The target is a helix-turn-helix family protein from Burkholderiaceae.

Target sequence: MSVLVRDFGAAVRRLREASGWSQEQLAEHAGLNRSYVGEIERGSAIASIVTLDKLARAFNVPIERLLSHPSDGLSLATRPHSAFADPASPL

Starting nanobody: EVQLVESGGGLVQAGGSLRLSCAASGSTVRDKIAGWYRQAPGKQRVVVASIFPGDVTKYSNSVKGRFTISRDNAKNTVYLQMNSLKPEDTAVYYCWLLVNPWDLYWGQGTQVTVSS

The predicted pose of the binder on its target:
Amino acid sequence: MSVLVRDFGAAVRRLREASGWSQEQLAEHAGLNRSYVGEIERGSAIASIVTLDKLARAFNVPIERLLSHPSDGLSLATRPHSAFADPASPL
Amino acid sequence: EVQLVESGGGLVQAGGSLRLSCAASGSTVRDKIAGWYRQAPGKQRVVVASIFPGDVTKYSNSVKGRFTISRDNAKNTVYLQMNSLKPEDTAVYYCWLLVNPWDLYWGQGTQVTVSS
């Protein structure tokens, strides 16, 4: 499983938690299967382009924000990017 | 370097009010996703309020109607107005900012203590 797929799953989880949603609620809002949402967040499934569109609409964010994985220029100048797994991370 | 600095915490009696401020530098808060989470000793952290592009706000059920998140783009600051405070609101409150969904920053937190 690529780093991109894992990192996308973390971004979806962050948006869901920022929205105050359970995985079941995200699935309902996006018109997705709850199990599939869980797989996406864990990096166990690769979201289709149709799924990306559904997630963008559910979160009310432009689809390009879901696709804007940080370039190399941000990773060294910010808080540790292990924040995806950092227990101190708020999301 | 993005930095978030929280202020406005303290000791207050139940029923009282506090306003938390989160001053950002190194990134704008305009049109970004930001919010507050809290963590009480021995408990899991909880997102209490979020603000989305277009100033769409979301709240946990435990604070809905009592807390208001807002931002001032000119001052580059996010606020949490906390009214009708209860002892169960006692926690360290952290401001957070998603520069994009992949890139999360948070502050060092500010203690809020609500006495009964």
């Amino acid at each position: 499983m690529s780093v991109l797929v894992r990192d996308f799953g973390a971004a979806v989880r962050r948006l869901r938690e920022a929205s105050g949603w359970s995985q079941e609620q995200l699935a309902e809002h996006a018109g997705l299967n709850r199990s599939y949402v869980g797989e996406i967040e864990r990096g166990s499934a690769i979201a289709s382009i149709v799924t990306l569109d559904k997630l963008a609409r559910a979160f009310n964010v432009p689809i390009e924000r879901l696709l804007s994985h940080p370039s190399d220029g941000l990773s060294l100048a910010t808080r540790p990017h292990s924040a995806f797994a950092d227990p101190a991370s708020p999301l | 370097e993005v930095q978030l600095v929280e202020s406005g915490g303290g000791l207050v009696q139940a029923g009282g009010s506090l306003r938390l401020s989160c001053a950002a530098s190194g990134s704008t808060v305009r049109d970004k996703i930001a919010g507050w989470y809290r963590q009480a000793p021995g408990k899991q952290r909880v997102v209490v309020a979020s603000i989305f592009p277009g100033d769409v706000t979301k709240y946990s059920n435990s604070v809905k109607g009592r807390f208001t998140i807002s931002r001032d783009n000119a001052k580059n600051t996010v606020y949490l107005q906390m009214n009708s405070l209860k002892p169960e609101d006692t926690a360290v409150y952290y401001c957070w900012l998603l520069v994009n969904p992949w890139d999360l920053y948070w502050g060092q937190g500010t203690q809020v203590t609500v006495s009964s």

All structures and binding changes described here were computed, not measured.

The first candidate put histidine in place of Trp102 in the binder's CDR3 (numbered sequentially). The starting design could not be placed reliably on the target, so the tryptophan's contacts were unknown. Predicted binding was greatly improved. His102 lay against target Asp7, Ala11, His69 and Pro70 and hydrogen-bonded to the Ser68 backbone, suggesting that a smaller, polar ring suited this site. This became the working design.

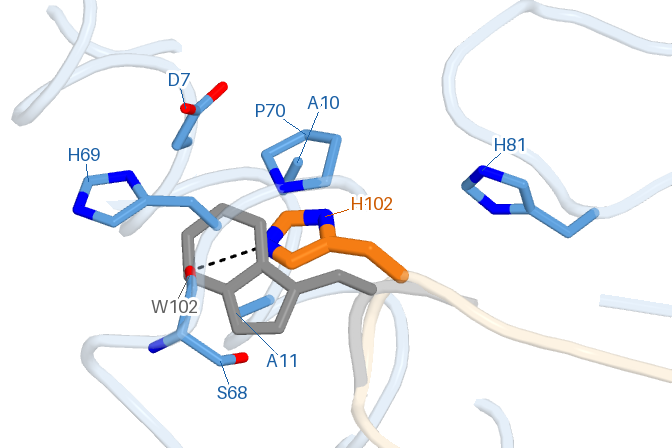
Histidine (orange) in place of Trp102 (gray), with target residues including Asp7, Ser68 and His69 in blue. The close-ups each come from a single predicted structure, whose polar contacts are dashed; only those that persist from model to model count as bonds in the text.

Next came arginine in place of Lys58, valine in place of Pro101 and proline in place of Leu104. On the target, the lysine had touched Ser19 and Trp21; the proline Ala11, Arg14, Leu15 and Arg65; and the leucine Arg14, Pro90 and Leu91. Predicted affinity increased, and all three were kept. Arg58 added hydrogen bonds to the target backbone at Ala58 and Phe59, while the binder shifted off the target's C-terminal tail and gained packing against Arg14, Ala18 and Val61. Arginine's multiple hydrogen-bond donors may have helped, although no replacement was isolated.

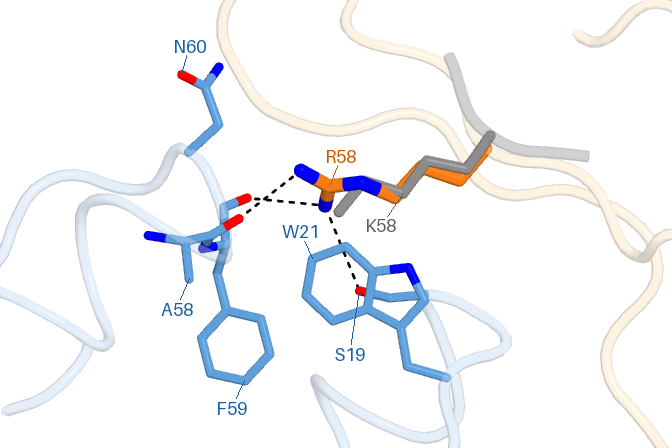
Arginine in place of Lys58, near target Ser19, Trp21, Ala58 and Phe59.

Glutamine in place of Ser50, leucine in place of Phe52 and isoleucine in place of Val101 followed. The serine had bonded to the target's Ala18 backbone, the phenylalanine had covered Ala18, Ser19, Phe59 and Val61, and the valine had met Ala11, Arg14 and Leu15. The predicted effect was strongly negative. No reliable complex emerged to show why.

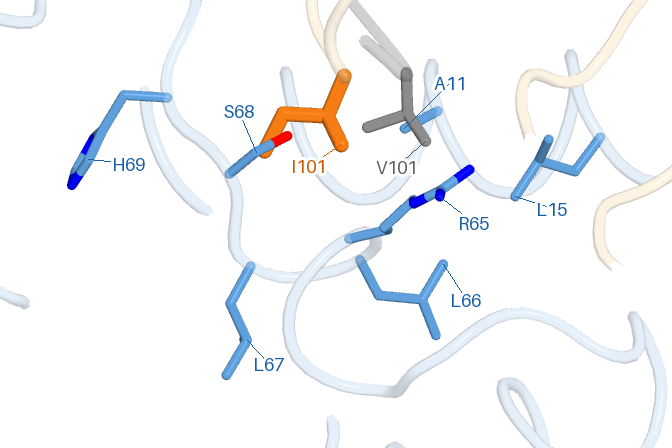
Isoleucine in place of Val101, overlaid on the earlier pose near target Ala11 and Leu15.

Another candidate carried serine in place of Asp31, phenylalanine in place of Lys32 and leucine in place of Asn100. The aspartate's backbone had bonded to target Arg65, which the lysine grazed, and the asparagine had brushed target Ser68. Predicted binding was sharply reduced, leaving no dependable structure to interpret.

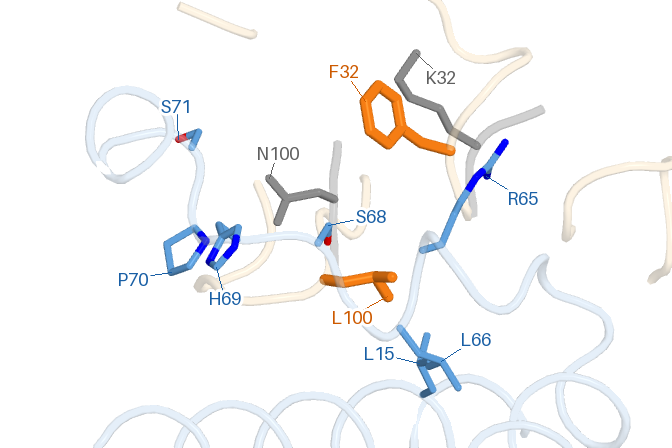
Leucine in place of Asn100 and phenylalanine in place of Lys32, overlaid on the earlier pose near target Arg65 and Ser68.

Lysine in place of Arg58 and leucine in place of Pro104, both reversions, accompanied tyrosine in place of His102. The arginine had engaged target Ser19, Trp21, Ala58 and Phe59; the proline Arg14; and the histidine Asp7 and Ser68 through Pro70. The combination was disfavored by the calculation. The binder shifted back toward the tail, and although Tyr102 touched more of the target, Lys58 lacked arginine's bonds to the target backbone, a possible source of the loss.

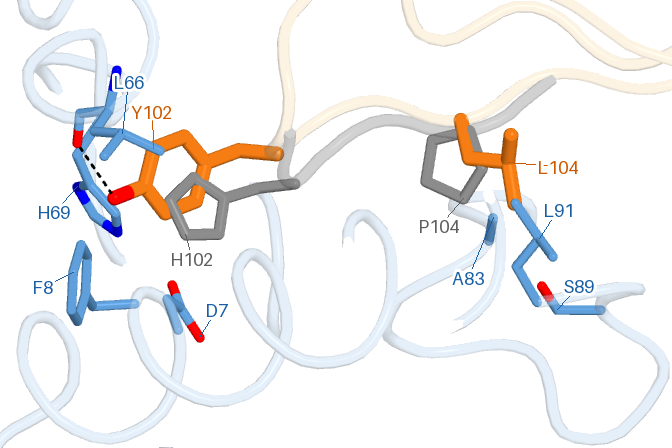
Tyrosine in place of His102 and leucine in place of Pro104, near target Phe8 and Leu91, with the old binder overlaid on the new pose.

Arginine in place of Ile33, glutamine in place of Pro53 and isoleucine in place of Leu98 came together. The first two original residues had rested on target Val61, the proline also bonding through its backbone to Asn60, and the third on Arg14. Predicted affinity decreased steeply. No credible arrangement was found; polar side chains may have suited the Val61 patch poorly.

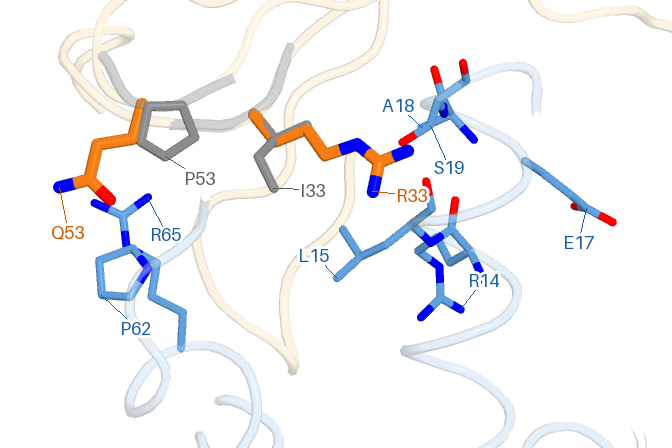
Arginine in place of Ile33 and glutamine in place of Pro53, overlaid on the earlier pose near target Ala18 and Pro62.

Methionine in place of Ala34, which had no steady target contact, was paired with isoleucine in place of Val101, which packed against target Ala11 and Leu15. The predicted effect was positive, and both entered the working design. Ile101 kept the backbone bond to target Arg14 and also reached Arg65 and Leu66, plausibly filling the site better. Met34 made no lasting contact but could have helped indirectly. The earlier loss involving Ile101 thus probably arose at binder position 50 or 52.

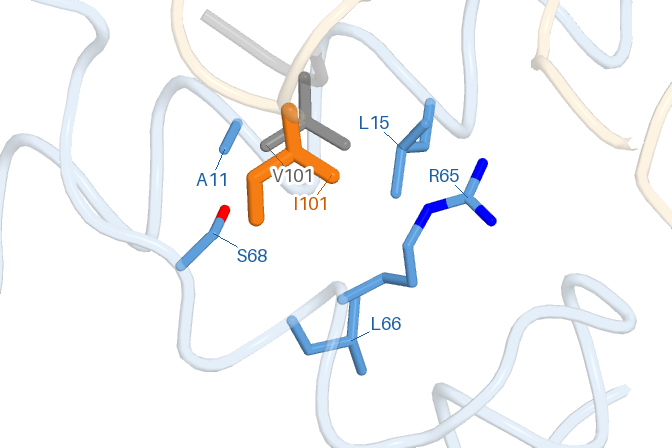
Isoleucine in place of Val101, among target Ala11, Leu15, Arg65 and Leu66.

In CDR2, alanine in place of Pro53 was tried with serine in place of Gly54. The proline had contacted target Asn60, Val61 and Pro62, while the glycine had no regular partner. Predicted binding was greatly reduced. Ser54 bonded to target Asn60, but Ala53 only grazed Arg65, and binder Ile33 and Phe52 lost hydrophobic contacts, perhaps because the turn changed shape.

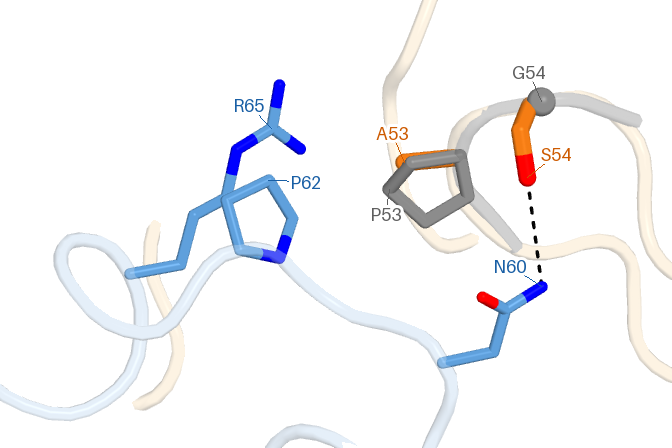
Alanine in place of Pro53 and serine in place of Gly54, near target Asn60 and Arg65, with the old binder overlaid on the new pose.

Aspartate in place of Leu98 altered a residue lying against target Arg14. Predicted affinity decreased. Asp98 scarcely reached target Arg14 and Arg65 and formed no salt bridge, so nonpolar packing apparently served better here than an opposite charge.

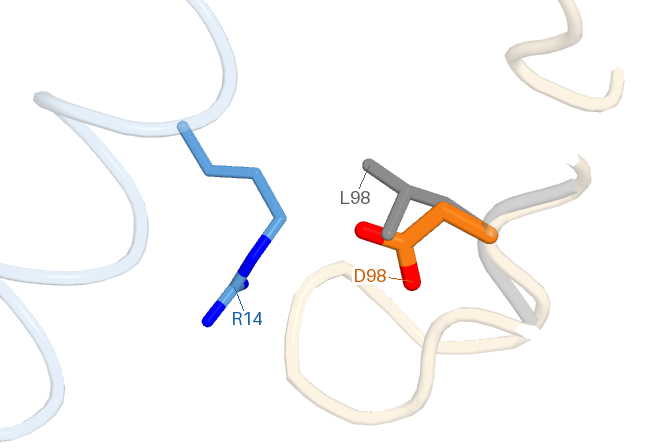
Aspartate in place of Leu98, near target Arg14, with the old binder overlaid on the new pose.

The next candidate had tyrosine in place of Phe52, serine in place of Gly54 and leucine in place of Pro104. The phenylalanine had spanned target Ala18, Ser19, Phe59 and Val61, the glycine had been free, and the proline had touched Arg14. It was heavily disfavored by the calculation. Without a trustworthy complex, the cause remained open.

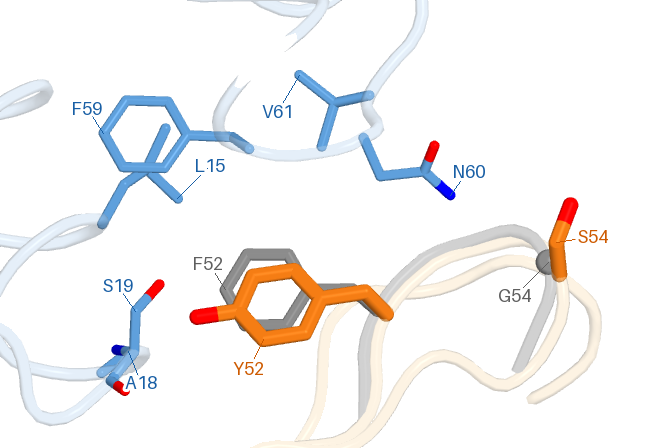
Tyrosine in place of Phe52 and serine in place of Gly54, overlaid on the earlier pose near target Phe59 and Asn60.

Leucine in place of Pro53, which adjoined target Asn60 through Pro62, was combined with tyrosine in place of His102, which adjoined target Asp7 and Ser68 through Pro70. A large decrease in predicted affinity followed. Tyr102 added contacts with target Phe8 and Ala11, but Leu53 lost the Asn60 bond, and binder Ile33 and Phe52 left target Val61. Those losses may have outweighed the gains.

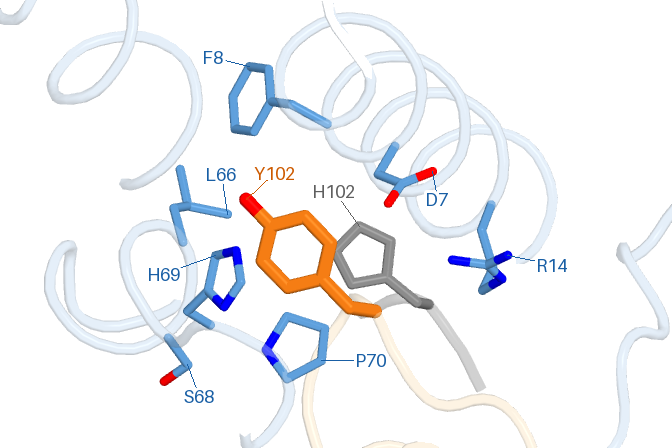
Tyrosine in place of His102, near target Asp7, Phe8 and His69.

Tyrosine in place of Phe52 and leucine in place of Pro53 then appeared with lysine in place of Asn100. The first two positions had packed around target Val61, and the asparagine had bonded to the target's His69 backbone. Predicted binding was much reduced, and the binder's placement was too uncertain to separate the effects.

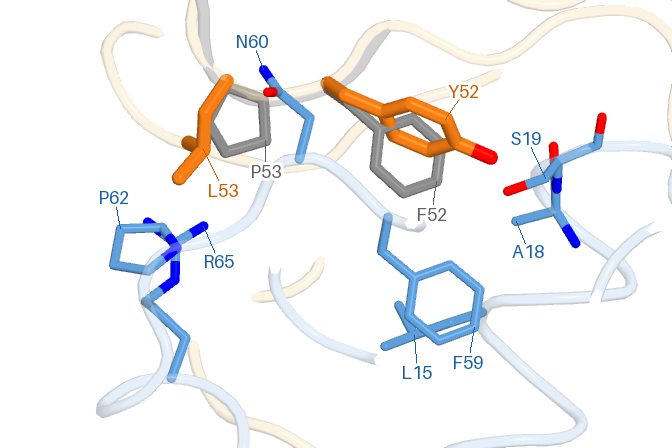
Tyrosine in place of Phe52 and leucine in place of Pro53, overlaid on the earlier pose near target Phe59 and Pro62.

Glutamate in place of Lys32, which skimmed target Arg65, came with arginine in place of Pro53, which sat on target Val61 and Pro62. The predicted effect was large and negative. Glu32 formed a salt bridge with Arg65, but binder Asp31 lost its bond to that residue, and binder Arg53 and Phe52 no longer touched Val61. The new charge pair seemingly could not offset these losses.

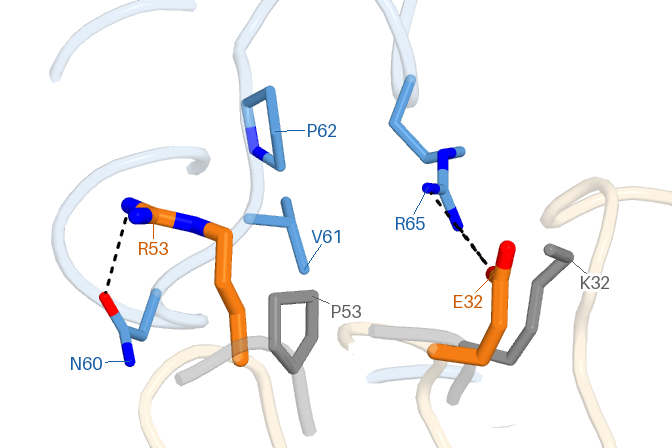
Arginine in place of Pro53 and glutamate in place of Lys32, near target Pro62 and Arg65.

With lysine in place of Val56, which had leaned on target Asn60, predicted binding was reduced. Lys56 hardly met Asn60, suggesting that a short, branched side chain packed there better than a long, charged one.

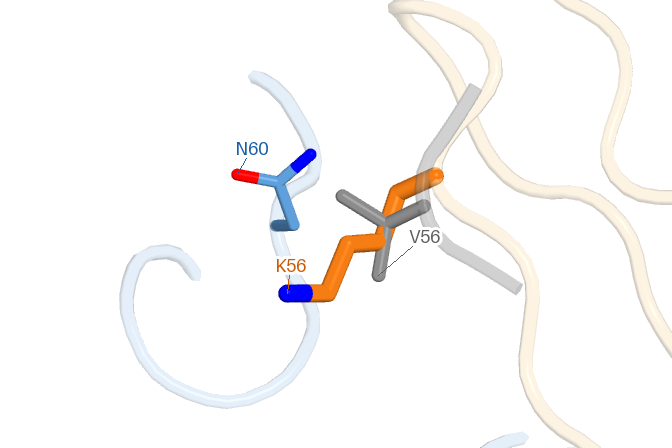
Lysine in place of Val56, beside target Asn60.

Valine in place of Ser50, asparagine in place of Pro53 and arginine in place of Tyr105 changed residues that had met, respectively, the target's Ala18 backbone, Asn60 through Pro62 and, faintly, Ser71. The set was strongly disfavored by the calculation. Val50 touched Ala18 without a hydrogen bond, Asn53 bonded to target Arg65, and Arg105 found no steady partner. Binder Ile33 and Phe52 again lost packing, which probably contributed.

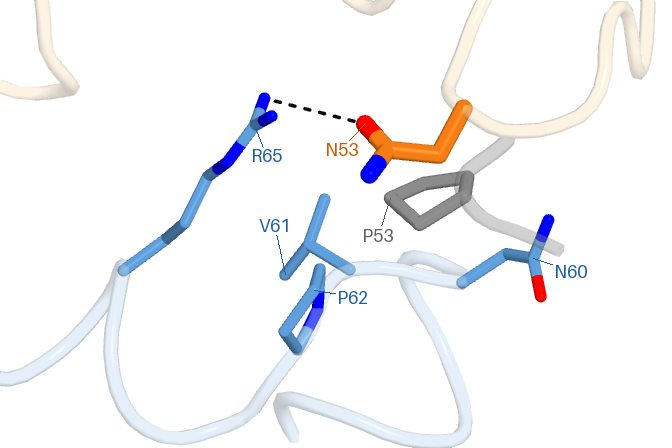
Asparagine in place of Pro53, near target Asn60, Val61 and Arg65.

Lysine in place of Ser50 and tyrosine in place of Arg58 changed two hydrogen-bond partners of the target backbone, the serine at Ala18 and the arginine at Ala58 and Phe59. Predicted affinity decreased greatly. No convincing complex was obtained, possibly because the new side chains could not reproduce those bonds.

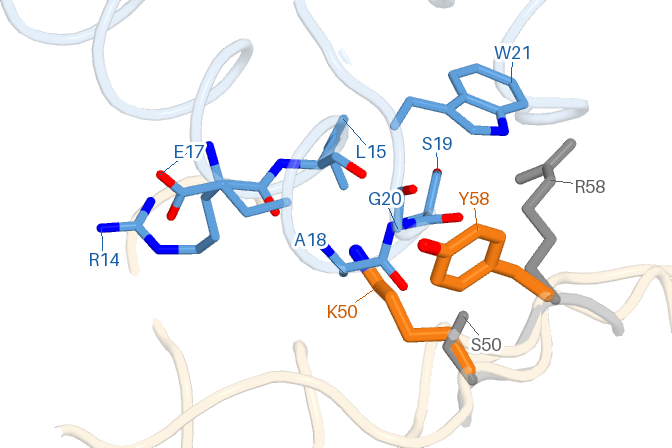
Tyrosine in place of Arg58 and lysine in place of Ser50, overlaid on the earlier pose near target Ala18, Ser19 and Trp21.

Leucine in place of Ile101 exchanged isomers at a position touching target Ala11, Leu15, Arg65 and Leu66. The predicted effect was negative. Leu101 kept the same partners, so its contacts did not explain the result, though binder Trp96 lost its packing against target Arg14.

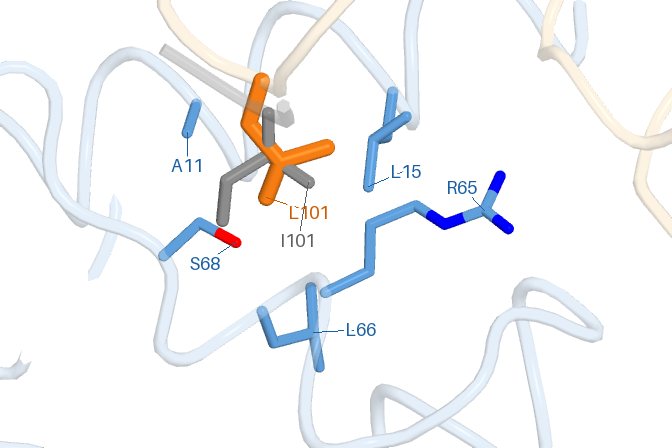
Leucine in place of Ile101, among target Ala11, Leu15, Arg65 and Leu66.

Threonine in place of Asp103 altered a residue that touched target Ser71 and bonded to its backbone. Predicted binding was essentially unchanged, and the replacement was not kept. Thr103 made no steady contact and binder His102 lost touch with target His69, suggesting that these contacts mattered little.

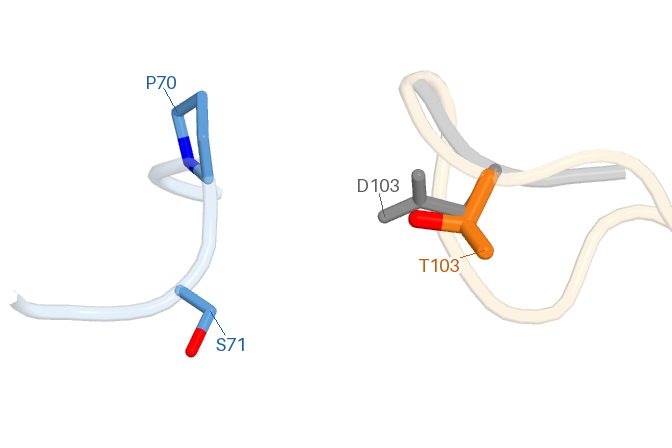
Threonine in place of Asp103, near target Pro70 and Ser71.

The best design overall therefore carried Met34, Arg58, Ile101, His102 and Pro104, with a confidently modelled interface and predicted binding greatly improved over the start.

Final nanobody: EVQLVESGGGLVQAGGSLRLSCAASGSTVRDKIMGWYRQAPGKQRVVVASIFPGDVTRYSNSVKGRFTISRDNAKNTVYLQMNSLKPEDTAVYYCWLLVNIHDPYWGQGTQVTVSS

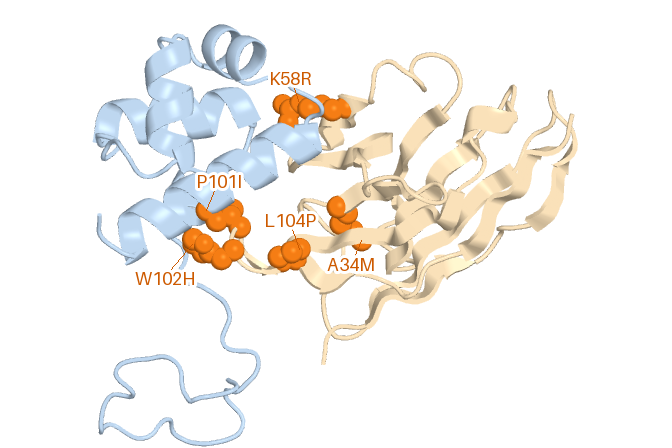
The final complex, with the target pale blue, the binder pale orange and side chains that differ from the start as orange spheres.

The predictions favor a binder that grips this target's helices and adjoining loops with CDR2 and CDR3. In CDR3 they prefer histidine over tryptophan at 102, isoleucine over leucine at 101, and nonpolar Leu98 against target Arg14, while position 103 appears tolerant. They favor binder Ile33, Phe52 and Pro53 clustered around target Val61, compact Val56 against target Asn60, and binder Ser50 and Arg58 hydrogen-bonding to the target backbone, although of these only Val56 was varied alone. They disfavor aspartate at 98 and lysine at 56, and strongly disfavored every combination that replaced Ser50, Phe52 or Pro53, even when a new hydrogen bond or salt bridge appeared.